The target is a YdhG-like domain-containing protein from Actinomycetes, possibly a single domain of the full protein. The site is a helical surface together with the loop at the target's N-terminus, and the binder is a nanobody of 113 residues.

Target sequence: MTMNRNSEVDAFMETVGHPQKEAVEYLRAVILEAEPELTEQVKWNAPSFCRDGTDRITFQLKSRDVQLIFHRGVAVKDDAATFSFEDPSGLLKWRTADRGLVTFKDLDDIKAHEEAFVGLVGRWVRA

Starting nanobody: DVQLQASGGGSVQAGGSLRLSCVASQNISSLFALGWYRQVPGSQRERVALIVNSVTGYAGSVEGRFTISRDNAKNSIYLQMNNLKPEDSAVYYCRAQSYGFYWGQGTQVTVSS

Predicted structure:
């Protein structure tokens, strides 16, 4: 099985000073295992997960919480006004029609919602 | 390539304990993530425990009863399984995540009531 891990992201994470870096790395491992078709790169000064050449999930490292932006890349999409995505988990908090934020307070919060988060990731990257 | 050798399985009565071991062919401190998985016939492998650096995570069904650990000097990871239940019976596999996923051969755990 070909690994979707990227050594440039590894090197970047070694330099990261985020107070919950261990939780970020844990989630990174979980995402890569759950979705082998994702690739990863450093974008916007954070790890970013890509499918079919488009960044779809990107860590936000400016907050002391563990945050991930769910999005459809940099360009505004023609169908943004009609885009629809159901999130029964409630983890995704919408910021625009097709961009949302998932926030975990700490590692315990991640572990309590891990199954739901993995399900959300899988549905999101296929939408 | 990472080669993994799992051992420590066996038969035990419910409430008992077992310790699984997995020896890696390379320095485990260079690996991204290490884990234990289990499989019953006809089902997909399910993750039981994961260790990423010092952070551990467990399936809800085993939390509080199972402990994953690692010994970098021995290139080994372990799964301590306490208070075993019949539903824990499965083939257990260790796995390493590096620039690929690498599996050990399975070791059978059988828990009788």
């Amino acid at each position: 099985m070909t690994m979707n891990r990227n050594s440039e992201v590894d090197a970047f994470m070694e330099t990261v000073g985020h107070p919950q870096k261990e939780a970020v790395e844990y989630l990174r491992a979980v995402i890569l295992e759950a979705e082998p078709e994702l690739t990863e790169q450093v974008k916007w000064n954070a790890p970013s997960f890509c499918r079919d050449g488009t960044d779809r999930i990107t860590f936000q490292l400016k907050s002391r919480d563990v945050q991930l932006i769910f999005h459809r890349g940099v360009a505004v999409k023609d169908d943004a006004a009609t885009f629809s995505f159901e999130d029964p988990s409630g983890l995704l908090k919408w910021r625009t029609a097709d961009r949302g934020l998932v926030t975990f307070k700490d590692l315990d919060d991640i572990k309590a919602h891990e199954e739901a988060f993995v399900g959300l990731v899988g549905r999101w990257v296929r939408a | 390539d990472v080669q993994l050798q799992a051992s420590g399985g066996g038969s035990v009565q419910a409430g008992g304990s077992l310790r699984l071991s997995c020896v890696a062919s390379q320095n485990i401190s260079s690996l991204f993530a290490l884990g234990w998985y289990r499989q019953v016939p006809g089902s997909q492998r399910e993750r039981v425990a994961l260790i990423v650096n010092s952070v551990t995570g467990y399936a809800g069904s085993v939390e509080g009863r199972f402990t994953i650990s690692r010994d970098n000097a021995k290139n080994s990871i372990y799964l301590q399984m306490n208070n075993l239940k019949p539903e824990d019976s499965a083939v257990y596999y260790c796995r390493a995540q590096s620039y690929g996923f690498y599996w050990g051969q399975g070791t059978q755990v059988t828990v009788s009531s």

Numbering runs sequentially along each chain and follows no antibody scheme. All structures and effects here come from computation, and none has been measured. Substitutions are always in the binder, and each mutant is built on and compared with the current lead, initially the starting nanobody.

What happens when CDR3 receives Q97L, Y99N and F101L? The mutant outperforms the start in silico and becomes the current lead. Where Q97 only grazed the target, L97 rests against target R5 and L32. N99 gives up the tyrosine's hydrogen bond to target D10 but pairs backbone to backbone with target R5. L101 keeps the contact with target E33 and adds P36, while binder R95 gains a hydrogen bond to that glutamate's backbone. Leucine plausibly suits these partly nonpolar surfaces, though no single substitution can take the credit.

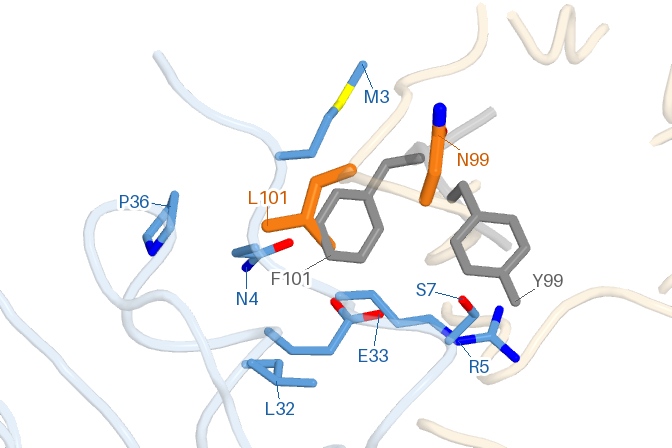
Y99N and F101L near target M3, R5, E33 and P36, with old side chains in gray, new ones in orange and target residues in blue. Each close-up shows one of several predicted models, with close polar atoms joined by dashes; the discussion ignores those that don't recur across predictions.

What does G100A, in the same loop, do? The model sees essentially no difference, so the lead stays. Glycine brushes target N4, and alanine brushes M1, T2 and N4 without making a firm contact.

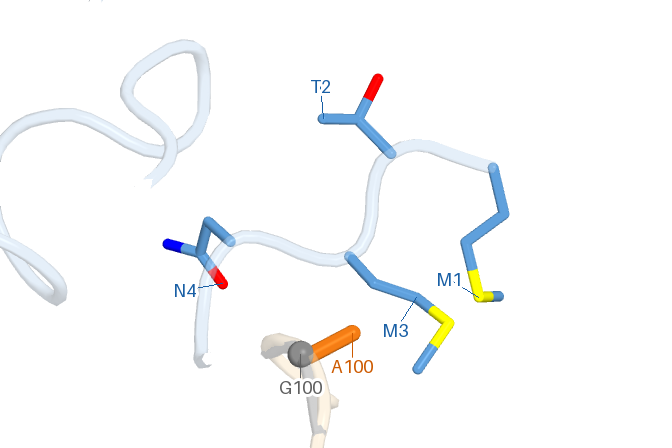
G100A beside target M1, T2, M3 and N4.

How do L50P and G57W in CDR2 fare? The pair is computed to be strongly unfavorable, and no reliable binding pose emerges. In the lead, L50 lies against target Y26, V30 and E33, and G57 just reaches Y26. Proline may distort the binder's strand, or tryptophan may be too large for the glycine's place.

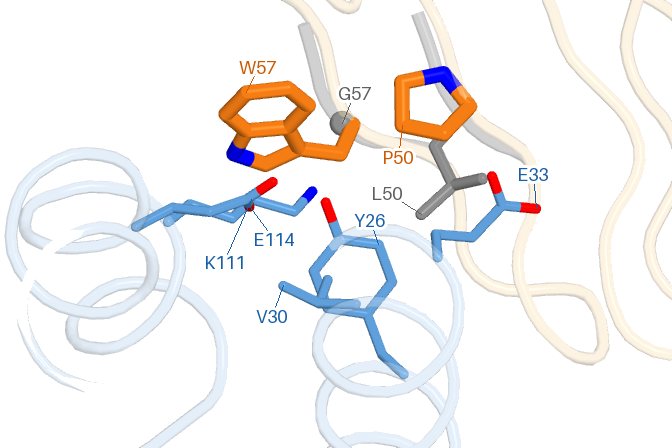
L50P and G57W, with the mutant laid onto the earlier design's pose, near target Y26, V30 and E33.

What about N99R with L101P in CDR3? This mutant is less likely to bind, by the model. R99 meets target P36 instead of M3 and R5, and P101 has no steady partner. Binder R95 also loses its salt bridge and hydrogen bond to target E33, and binder L50 leaves target Y26. Such widespread losses suggest a shifted pose, perhaps because proline restricts the loop's backbone.

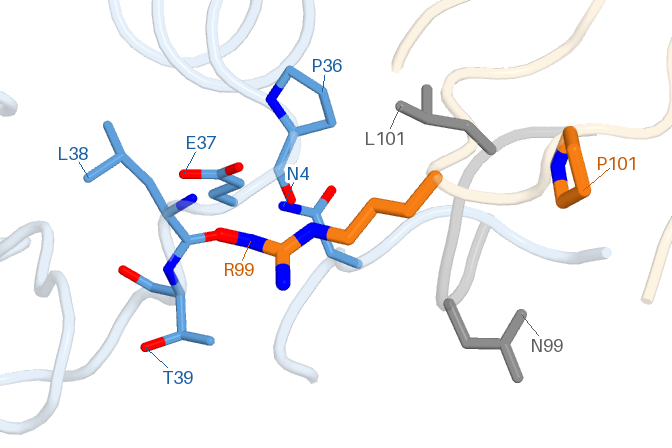
N99R and L101P, with the old binder laid onto the new pose, near target N4, P36 and E37.

What comes of L31I in CDR1 together with S98Y in CDR3? The combination is computed to be favorable and becomes the current lead. L31 only grazed target R5, and I31 has no lasting contact. Y98 keeps the serine's backbone hydrogen bond to target R5, and binder L97 now also touches target E33. These small differences do not clearly explain the gain or assign it to either substitution.

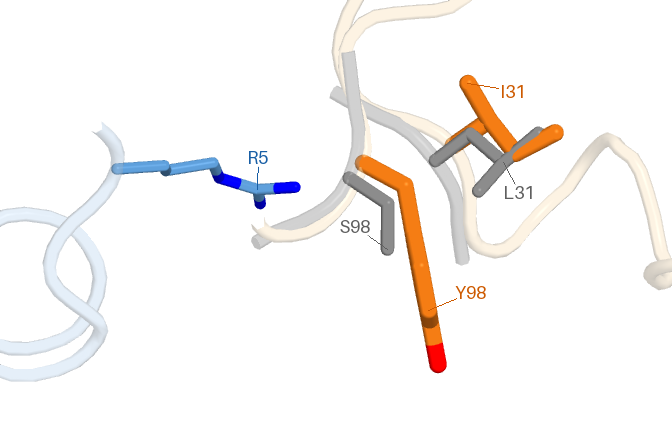
S98Y and L31I shown with target R5.

How does Y98N compare? It underperforms the lead by a wide margin in silico. N98 lies against target N4 and R5 but lacks the backbone hydrogen bond to R5. Binder R95 loses its bond to the target E33 backbone, while binder L50 and L101 part from target Y26 and E33, respectively. The tyrosine may therefore help position the rest of the interface.

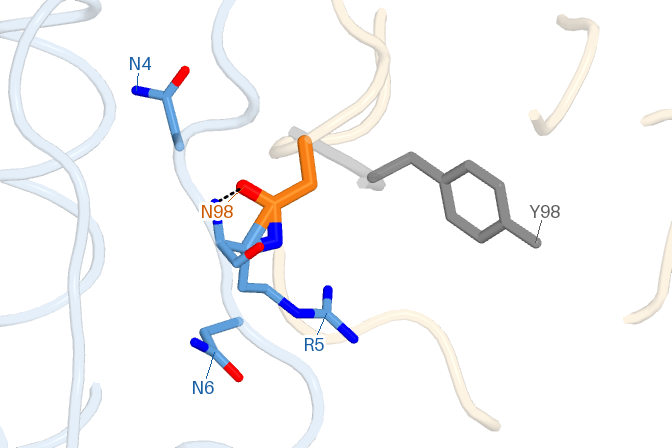
Y98N beside target N4, R5 and N6.

What is the effect of A59Y in CDR2 with Y98E and L101I in CDR3? Binding is much less likely, by the model. Y59 makes new hydrogen bonds to target Y26 and E114, and E98 trades the backbone bond to target R5 for a salt bridge. However, I101 keeps target P36 but not E33, and binder F32 loses target E25. Attractive new polar contacts do not guarantee a better design, and the cost cannot be traced to one substitution.

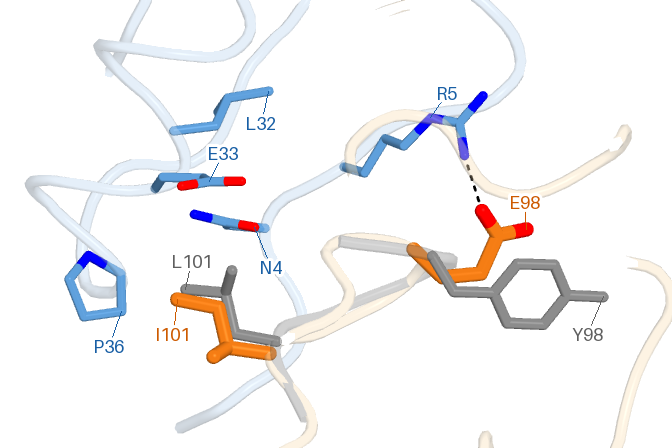
L101I and Y98E near target N4, R5, E33 and P36.

Where do R95K and L97F take CDR3? The result is computed to be very unfavorable. K95 hardly reaches target E33, whose backbone the arginine hydrogen-bonded, and F97 retains E33 but loses target L32. Binder F32, L50 and L101 each shed a contact too, despite a salt bridge gained between binder R47 and target E33. Lysine may lack the reach and multiple hydrogen-bond donors needed here, or the phenyl ring may fit poorly.

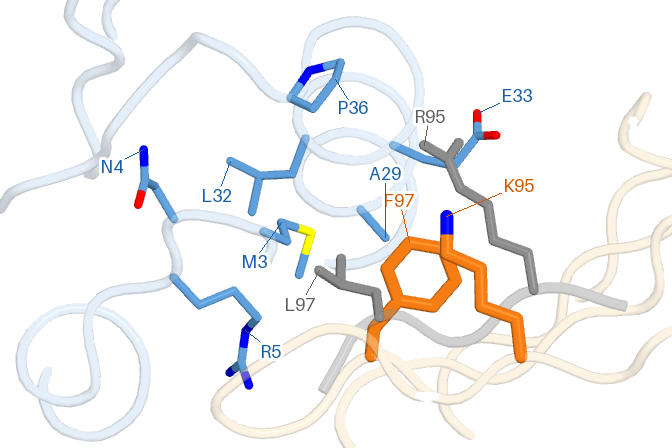
L97F and R95K near target R5, A29, L32 and E33.

And Y98Q on its own? In silico, it greatly underperforms the lead. Q98 keeps the backbone hydrogen bond to target R5 and adds another bond to that residue, while binder L101 loses target E33. The contacts hardly account for so large a drop, but they suggest that bonding to R5 cannot replace whatever the aromatic ring contributes.

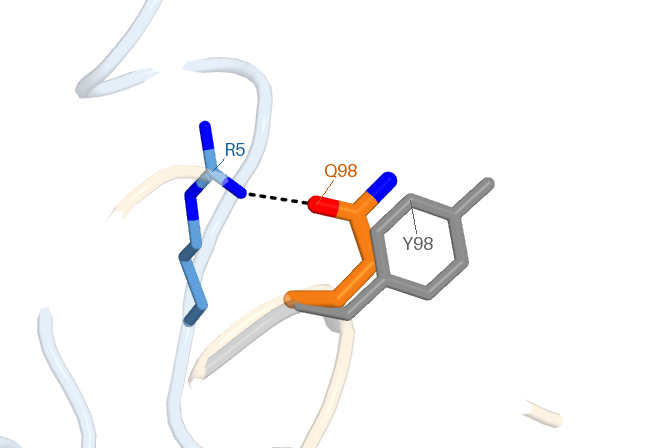
Y98Q beside target R5.

What happens when L50M in CDR2 accompanies Y98N? The model makes this mutant far less likely to bind. M50 retains target Y26, V30 and E33 and adds A29, and N98 now makes both a backbone and an additional hydrogen bond to target R5. Since Y98N alone is already very costly, this says little about methionine.

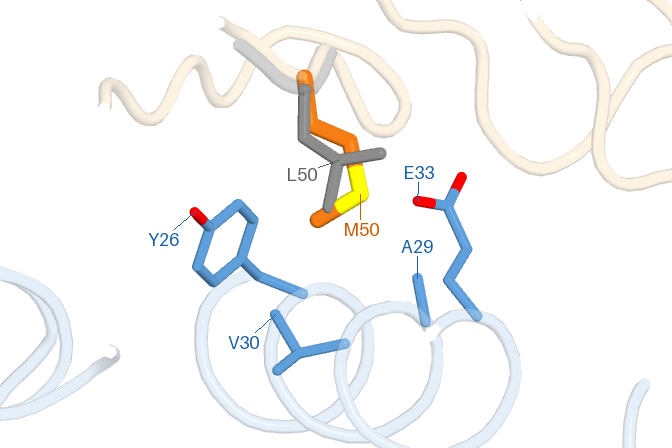
L50M against target Y26, A29, V30 and E33.

How does T56S in CDR2 turn out? It is computed to be neutral, and the lead is retained. Both residues hydrogen-bond to target K111 through the backbone, so the threonine's methyl group appears dispensable.

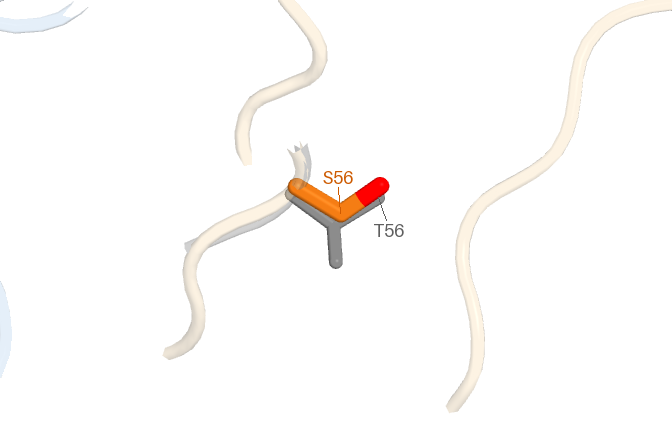
T56S, with no target residue close enough to be drawn.

What does G100A do in a lead that carries I31 and Y98? This time it outperforms the lead in silico and is carried forward. Glycine only skimmed target T2, M3 and N4, whereas alanine settles against M1. Binder N99 gains a backbone pairing with target N4, binder L101 also meets N4, and binder S30 gains a backbone hydrogen bond to target R5. Alanine is less flexible than glycine and may steady CDR3 along the target's N-terminus, an effect that seems to depend on the surrounding sequence.

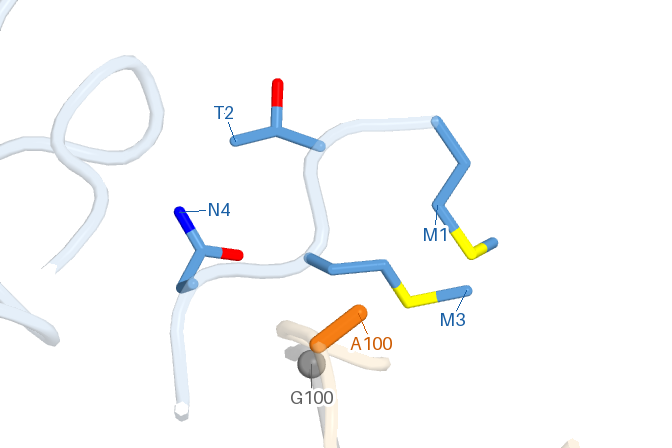
G100A alongside target M1, T2, M3 and N4.

What follows from L101N in CDR3? The substitution is computed to be highly unfavorable. L101 makes a backbone hydrogen bond to target N4 and nestles among N4, E33 and P36, but N101 merely brushes T2 and P36. The new bonds from binder S30 and N99 disappear as well. Although similar in size, asparagine is probably too polar to bridge the target's N-terminus and helix as leucine does.

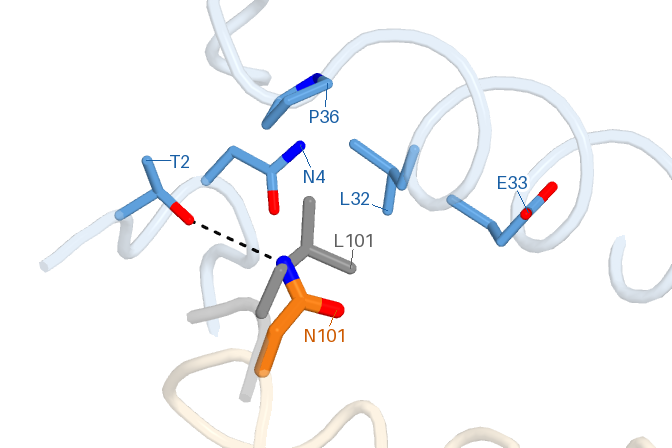
L101N near target T2, N4, E33 and P36.

How does L50F in CDR2 perform? It underperforms the lead in silico. F50 keeps target Y26, V30 and E33 and adds A29, so lost contacts are not the explanation. The rigid ring may simply fit this helix face less comfortably than leucine.

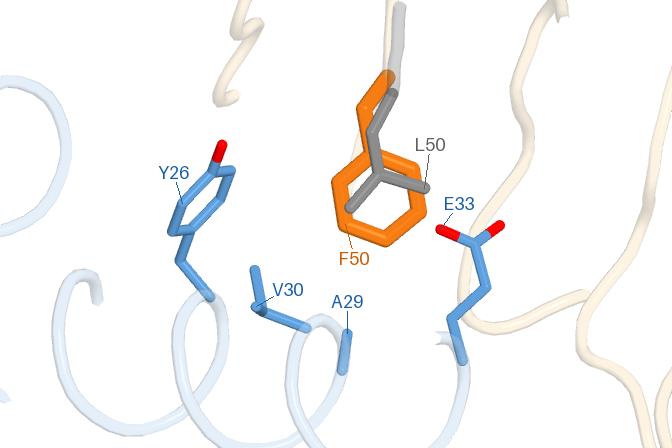
L50F against target Y26, A29, V30 and E33.

What about F32W, G57L and L101D, one in each CDR? By the model, the mutant is much less likely to bind, and it cannot be placed with confidence. The lead's F32 sits among target R5, E25, R28 and A29, where tryptophan may be too bulky. D101 would bring a negative charge near target E33, and L57 adds bulk near target Y26. Any of these could contribute.

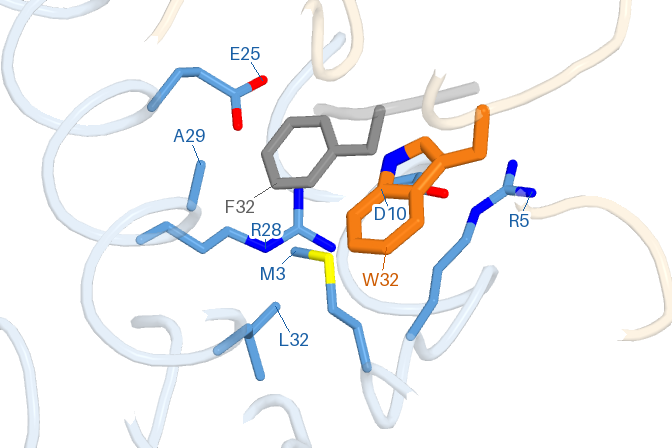
F32W near target R5, E25, R28 and A29.

What do F32Y in CDR1, G57L in CDR2 and Y102V in CDR3 do together? They are computed to be strongly unfavorable, again with no dependable pose. Y32 adds a hydroxyl to a well-surrounded ring, and V102 shortens a side chain that touches target M1. Every mutant replacing G57 loses a reliable pose, which hints that glycine matters there, but each carries other substitutions too.

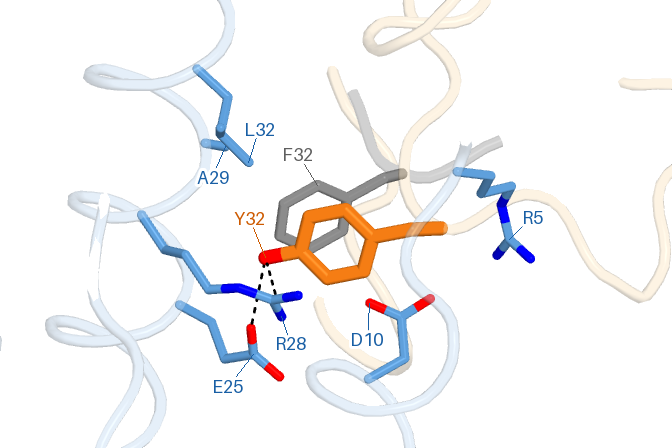
F32Y near target R5, E25, R28 and A29.

The best design overall carries L31I, Q97L, S98Y, Y99N, G100A and F101L. It far outperforms the start in silico, and its predicted interface is confident.

Final nanobody: DVQLQASGGGSVQAGGSLRLSCVASQNISSIFALGWYRQVPGSQRERVALIVNSVTGYAGSVEGRFTISRDNAKNSIYLQMNNLKPEDSAVYYCRALYNALYWGQGTQVTVSS

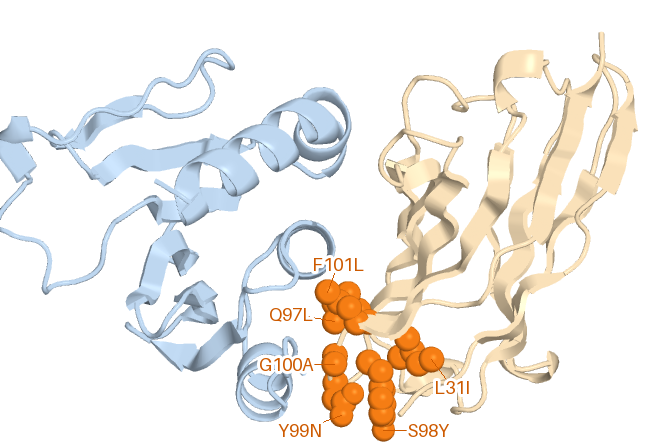
The final complex, with the target in pale blue, the binder in pale orange and side chains that differ from the start as orange spheres.

Against this target, the predictions favor a CDR3 that follows the N-terminus through backbone hydrogen bonds, from binder Y98, N99 and L101 to target N4 and R5. The best-supported side chains are tyrosine at 98, alanine at 100 in that setting, and leucine at 101 reaching target E33 and P36. Binder L97 covers target L32, and Y102 meets target M1.

On the helices, the favored design places binder F32 among target R5, E25, R28 and A29, with aliphatic L50, V52 and V55 around target Y26. Binder R95 and Y37 supply polar partners for target E33, and binder R47 pairs with target E114. Position 56 bonds through its backbone and accepts threonine or serine.

The predictions disfavor asparagine or glutamine at 98, asparagine at 101 and phenylalanine at 50. Proline at 50 or 101, larger residues at 32 or 57, and lysine at 95 also warrant caution, though they appear only in combinations. Preserving the fit of the whole CDR3 loop seems to matter more than adding individual contacts.